Our target was the UPF0235 protein COY37_10660, from Actinomycetota.

The target sequence: MYASPYSNGTLLNVWIQPRASRTIIVGVHGDSIKIAVKSPPVEGKANEECIELLSHILGLPKRQLAIKSGHQGRHKTIYIEGMTPEKIVAGLEGAMKGM

The starting nanobody, numbered sequentially along its chain: EVQLVESGGGLVQAGDSLRLSCTASGRTLYIATMAWFRQAPGKEREFVSVIYLGDGSTDYADSVRGRFSISADSAKNTVYLQMNSLKPEDTAVYYCAVPLRYLFGGPRRAEKYSHWGQGTQVTVSS

A model of the two together, with the target as the first chain:
């Protein structure tokens, strides 16, 4: 499962595909959710775009999302404060089905 | 497609209050964020307030903080802007907006928002 409880929120397992043609939630990838971003994997740009997409989908200000581990790799854990795993899964599933 | 309809504008005096409503209808895909902007004659649209429907968090332009309050009724696909202690400088057409498509950028930038209402006029006389 790609989302689990942590502290006052959720840890989200993410696999980032940089330099993609679109910025979207791709789907489930192992124990992670695969997220494609247009940004190159340099100077934290891919990380920033991933956070921005999740903020948009989940309706949360960016300050509530933070990279917890994997800053330099493609596999990351992201802490999302103030939202339960169940609600996050529902939001991400809605985004994948919304086209 | 989605339509946004603002209502509640009017002519009031300085110090008065006014409550704006914005209702979304049509193909209301998952709407996670809604914002208010305003445009005075000859000026660009400026950010007023935003509500994040994921957790109810809000943000405001400095010029309205403490006087305006944004809220939402998700069951009705409606957001409200309560405007208290109105000043002549608040005179503008008020627009609601949603970012149905992902557009990279911050929530205070008009370019973030893909869908806009037609606006409601607020006029504050002294």
């Amino acid at each position: 499962m790609y989302a689990s409880p942590y502290s006052n929120g959720t840890l989200l397992n993410v696999w980032i595909q940089p330099r993609a043609s679109r910025t979207i939630i791709v789907g489930v990838h192992g124990d992670s959710i695969k997220i494609a971003v247009k940004s190159p994997p340099v100077e934290g740009k891919a990380n920033e775009e991933c956070i921005e997409l999740l903020s948009h989908i989940l309706g949360l200000p960016k300050r509530q999302l933070a990279i917890k581990s994997g800053h330099q790799g493609r596999h990351k854990t992201i802490y999302i404060e103030g939202m339960t795993p169940e609600k996050i899964v529902a939001g991400l599933e809605g985004a994948m089905k919304g086209m | 497609e989605v339509q946004l309809v603002e209502s509640g504008g009017g002519l009031v005096q300085a110090g008065d209050s006014l409550r704006l409503s914005c209702t979304a209808s049509g193909r209301t895909l998952y709407i996670a964020t809604m914002a208010w902007f305003r445009q005075a004659p000859g000026k660009e649209r400026e950010f007023v307030s935003v509500i994040y429907l994921g957790d109810g968090s809000t943000d405001y332009a400095d010029s309205v903080r403490g006087r305006f309050s944004i809220s939402a009724d998700s069951a009705k696909n409606t957001v409200y802007l309560q405007m208290n202690s109105l000043k002549p400088e608040d005179t503008a057409v008020y627009y609601c907006a949603v970012p149905l498509r992902y557009l990279f950028g911050g929530p205070r930038r008009a370019e973030k928002y893909s869908h806009w209402g037609q606006g409601t006029q607020v006029t504050v006389s002294s």

Nothing here was measured at the bench: every structure and every effect on binding is a model's prediction.

We began with Arg101→Gly in the binder's CDR3, and with it in place, the target was predicted to be engaged far worse than by the parent sequence, meaning the best design so far. Arg101 had only grazed the target's His56, yet the glycine variant could not be placed on the target with confidence. So slight a contact hardly explains that. Perhaps glycine left the loop too flexible.

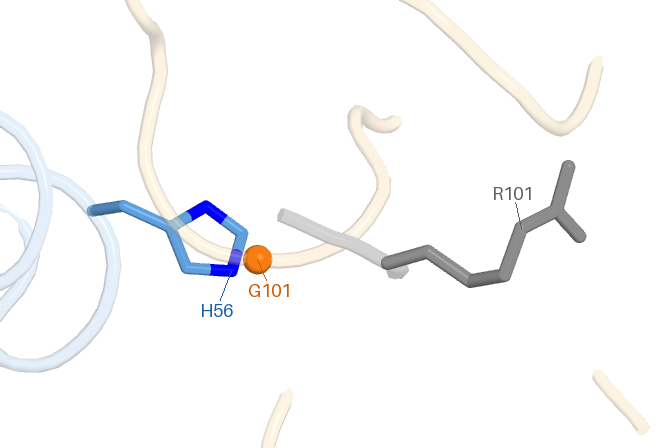
Arg101→Gly, laid onto the parent's pose near target His56, with the old side chain gray, the new one orange and the target's residues blue. Here and below, any dashes link polar atoms that lie close in one sampled model; some don't hold up in repeat predictions, and the text doesn't count them.

Next came Gly54→Gln in CDR2, and its computed effect on binding was a large reduction. Gly54 had worked through its backbone, hydrogen bonding to the backbone of the target's Gly59 and to the target's Lys87. With glutamine, no reliable pose emerged. Where backbones come this close, there may be little room for a side chain.

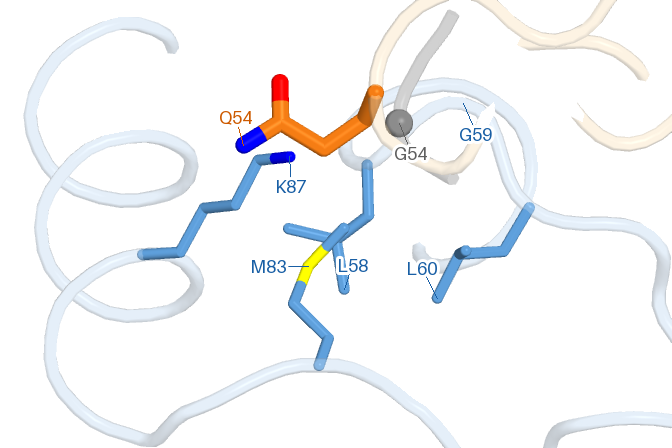
Gly54→Gln, laid onto the parent's pose beside target Gly59, Leu60 and Lys87.

Back in CDR3, I'd call Gly105→Glu a heavy loser for predicted binding. The backbone of Gly105 had hydrogen bonded to the target's Glu52, and the variant had no convincing placement. The substitution would bring one carboxylate close to another, so charge repulsion is a plausible cause, as is the loss of glycine's backbone freedom.

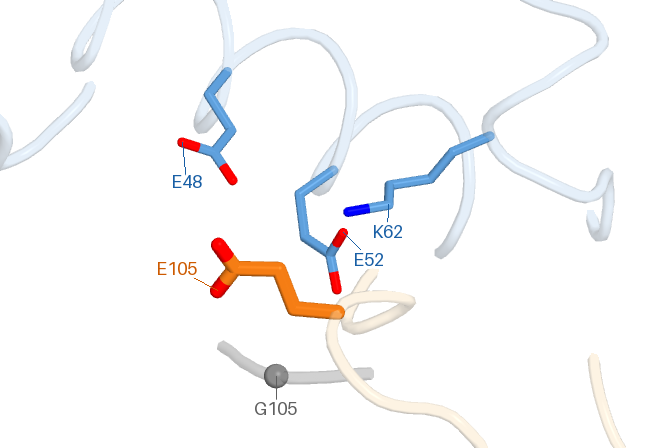
Gly105→Glu, laid onto the parent's pose near target Glu48, Glu52 and Lys62.

Round four was Lys112→Thr, also in CDR3, and the prediction was that, if tested, it should come out behind the parent sequence. Lys112 had formed a salt bridge with the target's Glu52. Threonine, short and uncharged, made no lasting contact, presumably for lack of reach. Over in CDR2, Ser57 also lost its hydrogen bond to the target's Gln64.

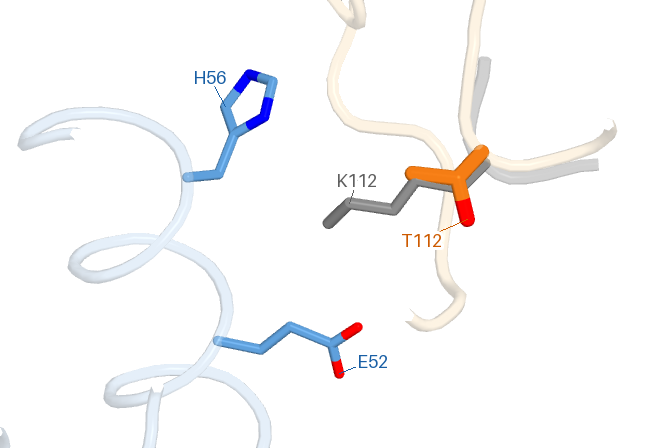
Lys112→Thr, with target Glu52 and His56.

With Tyr102→Glu in CDR3, modelled engagement of the target was far worse than with the parent sequence. The tyrosine had lain against the target's helical residues Glu52, Leu53 and His56, and against Thr23 in a target loop. Glutamate gave no trustworthy pose. It probably failed both by removing a broad packing surface and by putting negative charge beside Glu52.

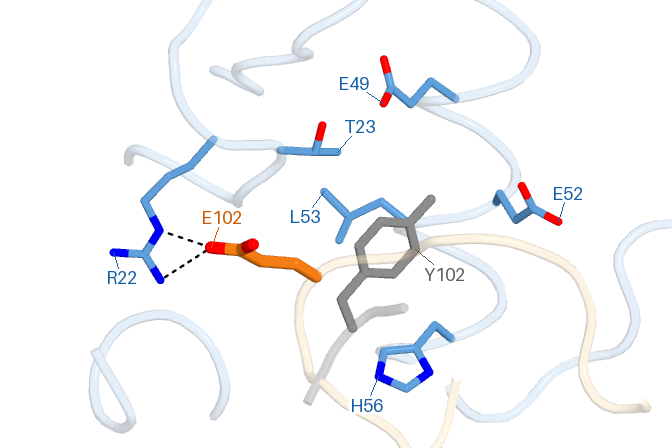
Tyr102→Glu, with target Thr23, Glu52, Leu53 and His56.

The predicted effect of Asp55→Pro in CDR2, judged against the parent sequence, was a reduction in binding. Asp55 had rested against the target's Leu60 and hydrogen bonded to its Gln64, whereas the variant's position was uncertain. Proline's side chain cannot make that bond, and its ring may have distorted the backbone next to the binder's Gly54. The starting design remained the parent sequence.

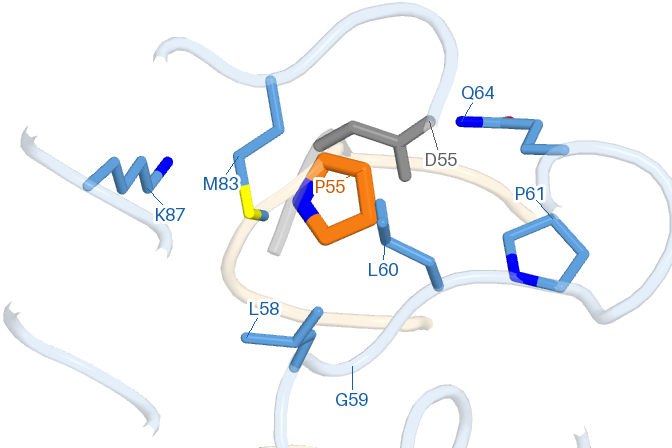
Asp55→Pro, laid onto the parent's pose near target Leu60, Pro61 and Gln64.

Then came Lys112→Tyr, which I'd call a predicted winner for binding the target, and which was carried forward. The salt bridge to the target's Glu52 gave way to packing and a hydrogen bond with His56, a turn along the same helix. Histidine suits tyrosine well, offering both a flat ring and polar nitrogens.

The neighbors adjusted too. The binder's Tyr102 gained a hydrogen bond to Glu52, while its Phe104 and Gly105 lost their contacts with that glutamate, and its Ser57 lost the bond to the target's Gln64. Apparently the new arrangement was worth more than everything given up.

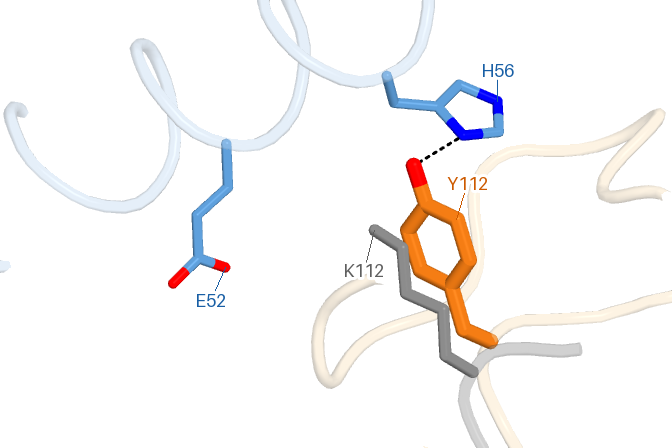
Lys112→Tyr, with target Glu52 and His56.

On this new parent sequence, Asp55→Glu was expected to come out far behind in a binding test. Aspartate's contacts with the target's Leu60 and Gln64 gave way to a complex with no well-defined arrangement. The charge was unchanged and the side chain just one methylene longer, which suggests that the site depended on exact fit.

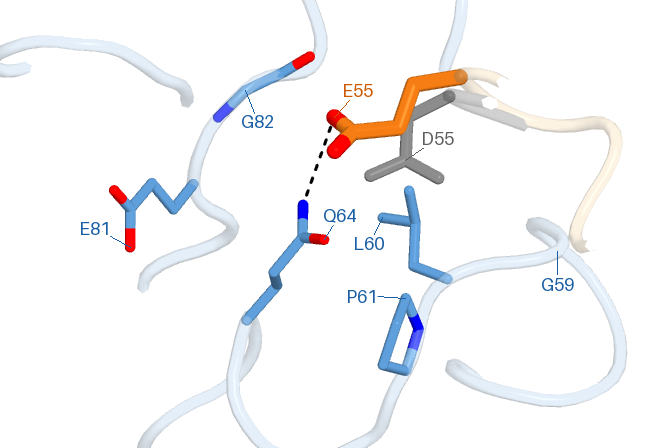
Asp55→Glu, with target Leu60, Pro61 and Gln64.

With Tyr52→Phe in CDR2, the target was predicted to be engaged less well than by the parent sequence. Both rings packed against the target loop of Gly59, Leu60 and Pro61, so the contacts don't explain the difference. The hydroxyl seems to have mattered in some less direct way.

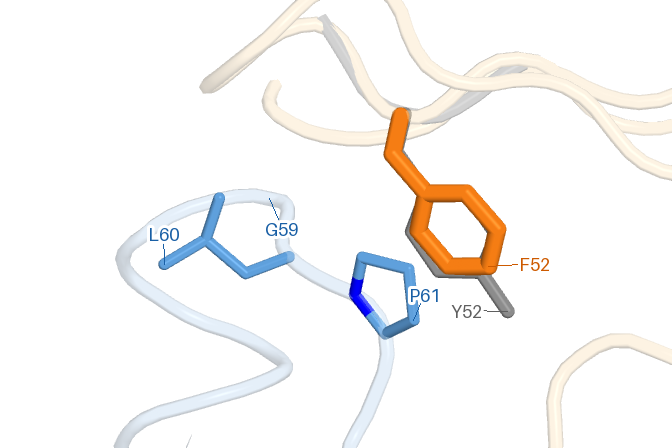
Tyr52→Phe, with target Gly59, Leu60 and Pro61.

In round ten, the computed effect of Tyr102→Arg on binding was a steep reduction. By then the tyrosine not only packed against the target's Thr23, Glu52, Leu53 and His56, but also had a hydrogen bond to Glu52 and a backbone hydrogen bond to His56. Arginine merely brushed His56. A positive charge might look attractive beside a glutamate, but with both charges having failed here, I'd infer that the site favored tyrosine's shape and hydroxyl.

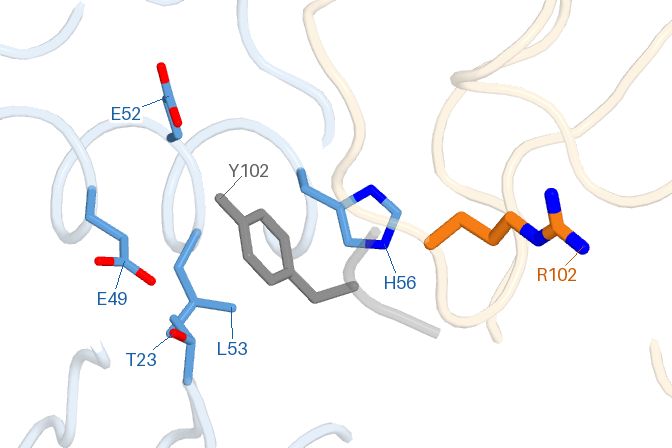
Tyr102→Arg, with target Thr23, Glu49, Glu52, Leu53 and His56.

As for Tyr112→Phe, I'd call it a loser by a wide margin for modelled binding. Tyr112 had both packed against the target's His56 and hydrogen bonded to it, and phenylalanine yielded no dependable pose. Only the hydroxyl had been removed, which points to that hydrogen bond as central to tyrosine's advantage.

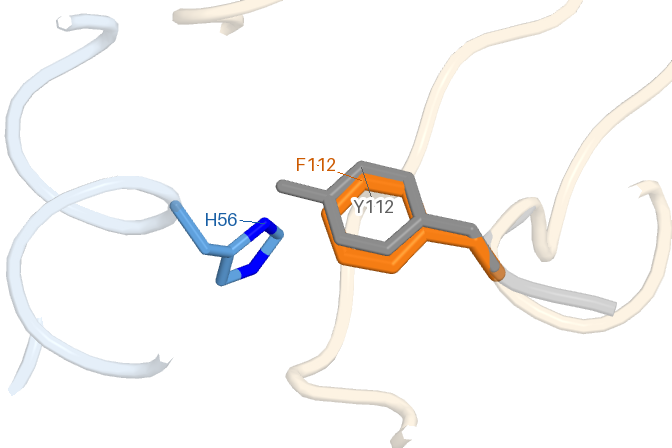
Tyr112→Phe, with target His56.

We moved to CDR1 with Tyr30→Lys, which was predicted to come out ahead of the parent sequence if tested, and was kept. Tyr30 had hydrogen bonded to the backbone of the target's Ile57, whereas lysine found no consistent partner. Meanwhile, the binder's Phe104 picked up packing against the target's Glu49 and Glu52. Position 30's own contacts don't account for the gain, though releasing it may have let CDR3 settle better.

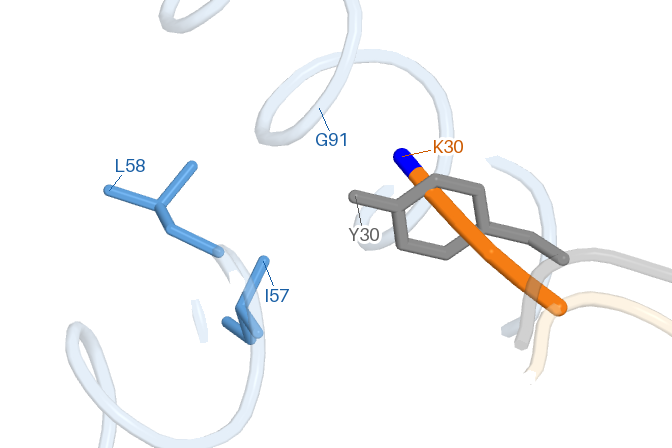
Tyr30→Lys, with target Ile57, Leu58 and Gly91.

With Phe104→Arg added in CDR3, the target was engaged better in the prediction, and this substitution joined Lys30 and Tyr112 in the parent sequence. Phenylalanine had pressed a nonpolar ring against the target's Glu49 and Glu52. Arginine kept the packing on Glu49, formed salt bridges with both glutamates, and hydrogen bonded to Ser39 in a target loop. The likely benefit was that a long, positively charged side chain could both cover this acidic patch and complement its charge.

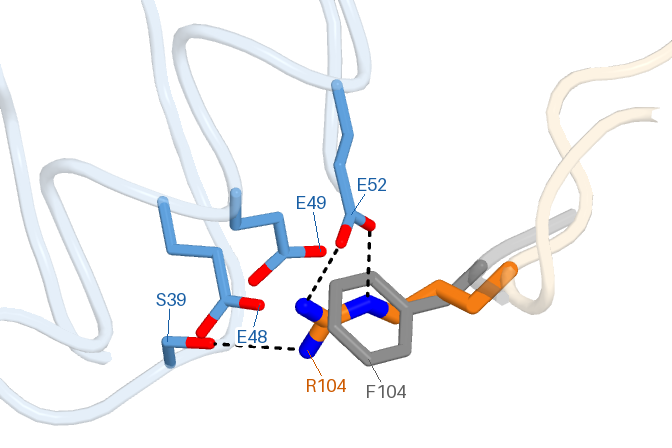
Phe104→Arg, with target Ser39, Glu48, Glu49 and Glu52.

Judged against that parent sequence, the modelled effect of Asp55→Tyr was a large loss of binding. Aspartate had still been holding the target's Leu60 and Gln64, and with the bulky ring the binder could not be positioned reliably. Proline, glutamate and tyrosine had now all fallen short, consistent with a site that needed a compact hydrogen-bonding side chain.

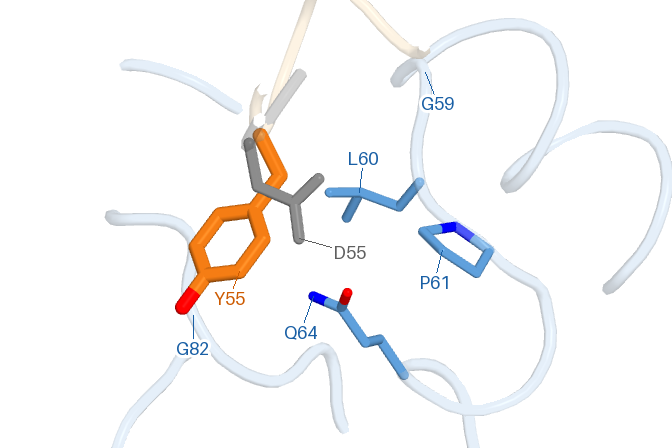
Asp55→Tyr, with target Leu60, Pro61 and Gln64.

Nearby in CDR2, I'd call Ser57→Thr neutral for predicted binding. At this stage serine only skimmed the target's Pro61 and Gln64. Threonine, with its extra methyl group, packed against Pro61, but the added contact brought no clear advantage, and serine stayed.

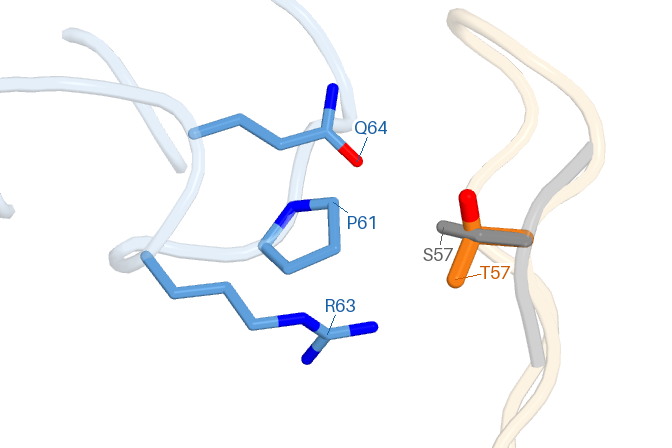
Ser57→Thr, with target Pro61, Arg63 and Gln64.

For Gly54→Leu, the expectation was that a test would put it far behind the parent sequence. Glycine's backbone had still been bonded to the target's Gly59 and Lys87, and leucine left no credible pose. A nonpolar side chain had thus failed just as polar glutamine did, suggesting that the problem was space or backbone geometry.

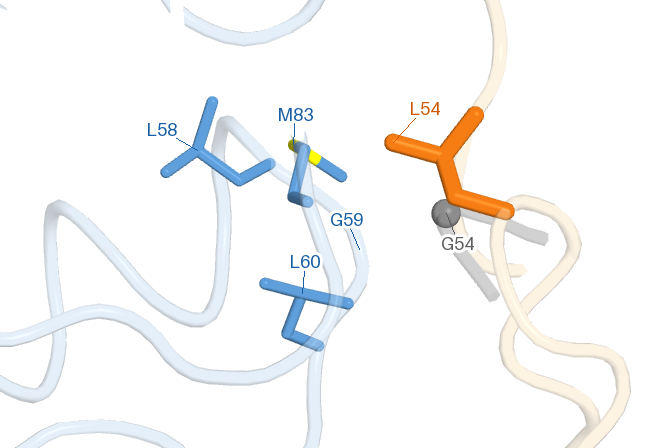
Gly54→Leu, laid onto the parent's pose beside target Leu58, Gly59, Leu60 and Met83.

With Arg101→His in place, the target was predicted to be engaged about as well as by the parent sequence, which kept its arginine. Either residue made only glancing contact with the target's His56. Since histidine was tolerated and glycine was not, this position may have needed a side chain to support the loop, without needing arginine in particular.

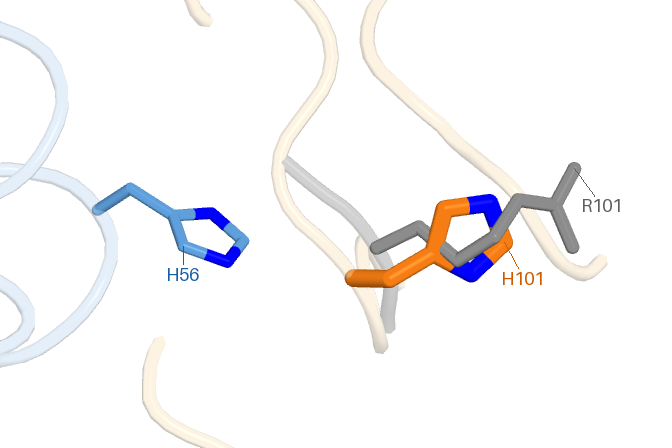
Arg101→His, with target His56.

That left Tyr30→Lys/Phe104→Arg/Lys112→Tyr as the best design overall. It was predicted to bind far better than the starting nanobody, and its interface was modelled with confidence.

The final sequence: EVQLVESGGGLVQAGDSLRLSCTASGRTLKIATMAWFRQAPGKEREFVSVIYLGDGSTDYADSVRGRFSISADSAKNTVYLQMNSLKPEDTAVYYCAVPLRYLRGGPRRAEYYSHWGQGTQVTVSS

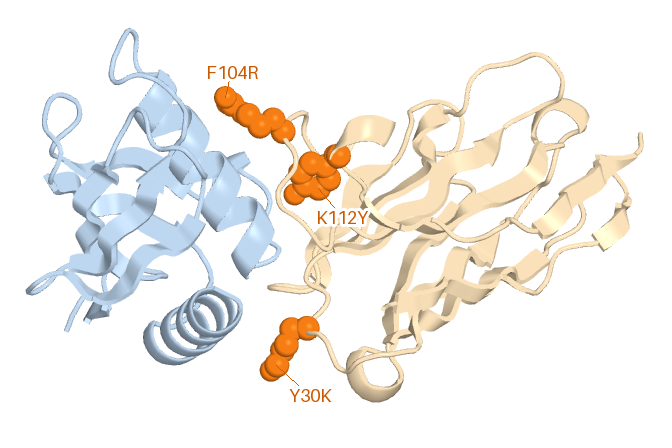
The whole final complex, with the target pale blue, the binder pale orange and the side chains of Tyr30→Lys/Phe104→Arg/Lys112→Tyr as orange spheres.

So what did this target want from a binder? Along the target helix bearing Glu49, Glu52 and His56, the predictions favored a CDR3 with tyrosine at 102 for broad packing and hydrogen bonding, arginine at 104 to pair with the glutamates, and tyrosine at 112, hydroxyl included, to bond to His56. The binder's Pro99 also packed against that histidine, though it was never varied.

Around the target loop from Gly59 to Pro61, they favored CDR2 as it began: tyrosine at 52 to cover the loop, glycine at 54 for close backbone hydrogen bonding, and a short aspartate at 55 to meet the target's Gln64. At the margins, binder position 57 accepted threonine, 101 accepted histidine, and 30 did better as lysine despite making no steady contact.

The predictions argued against adding bulk at binder position 54, lengthening or constraining 55, putting glycine at 101, placing either charge at 102 or an acid at 105, and shortening 112. They also argued against trusting a substitution because it looked conservative: one extra methylene at 55, or one missing hydroxyl at 52 or 112, was enough to weaken predicted binding.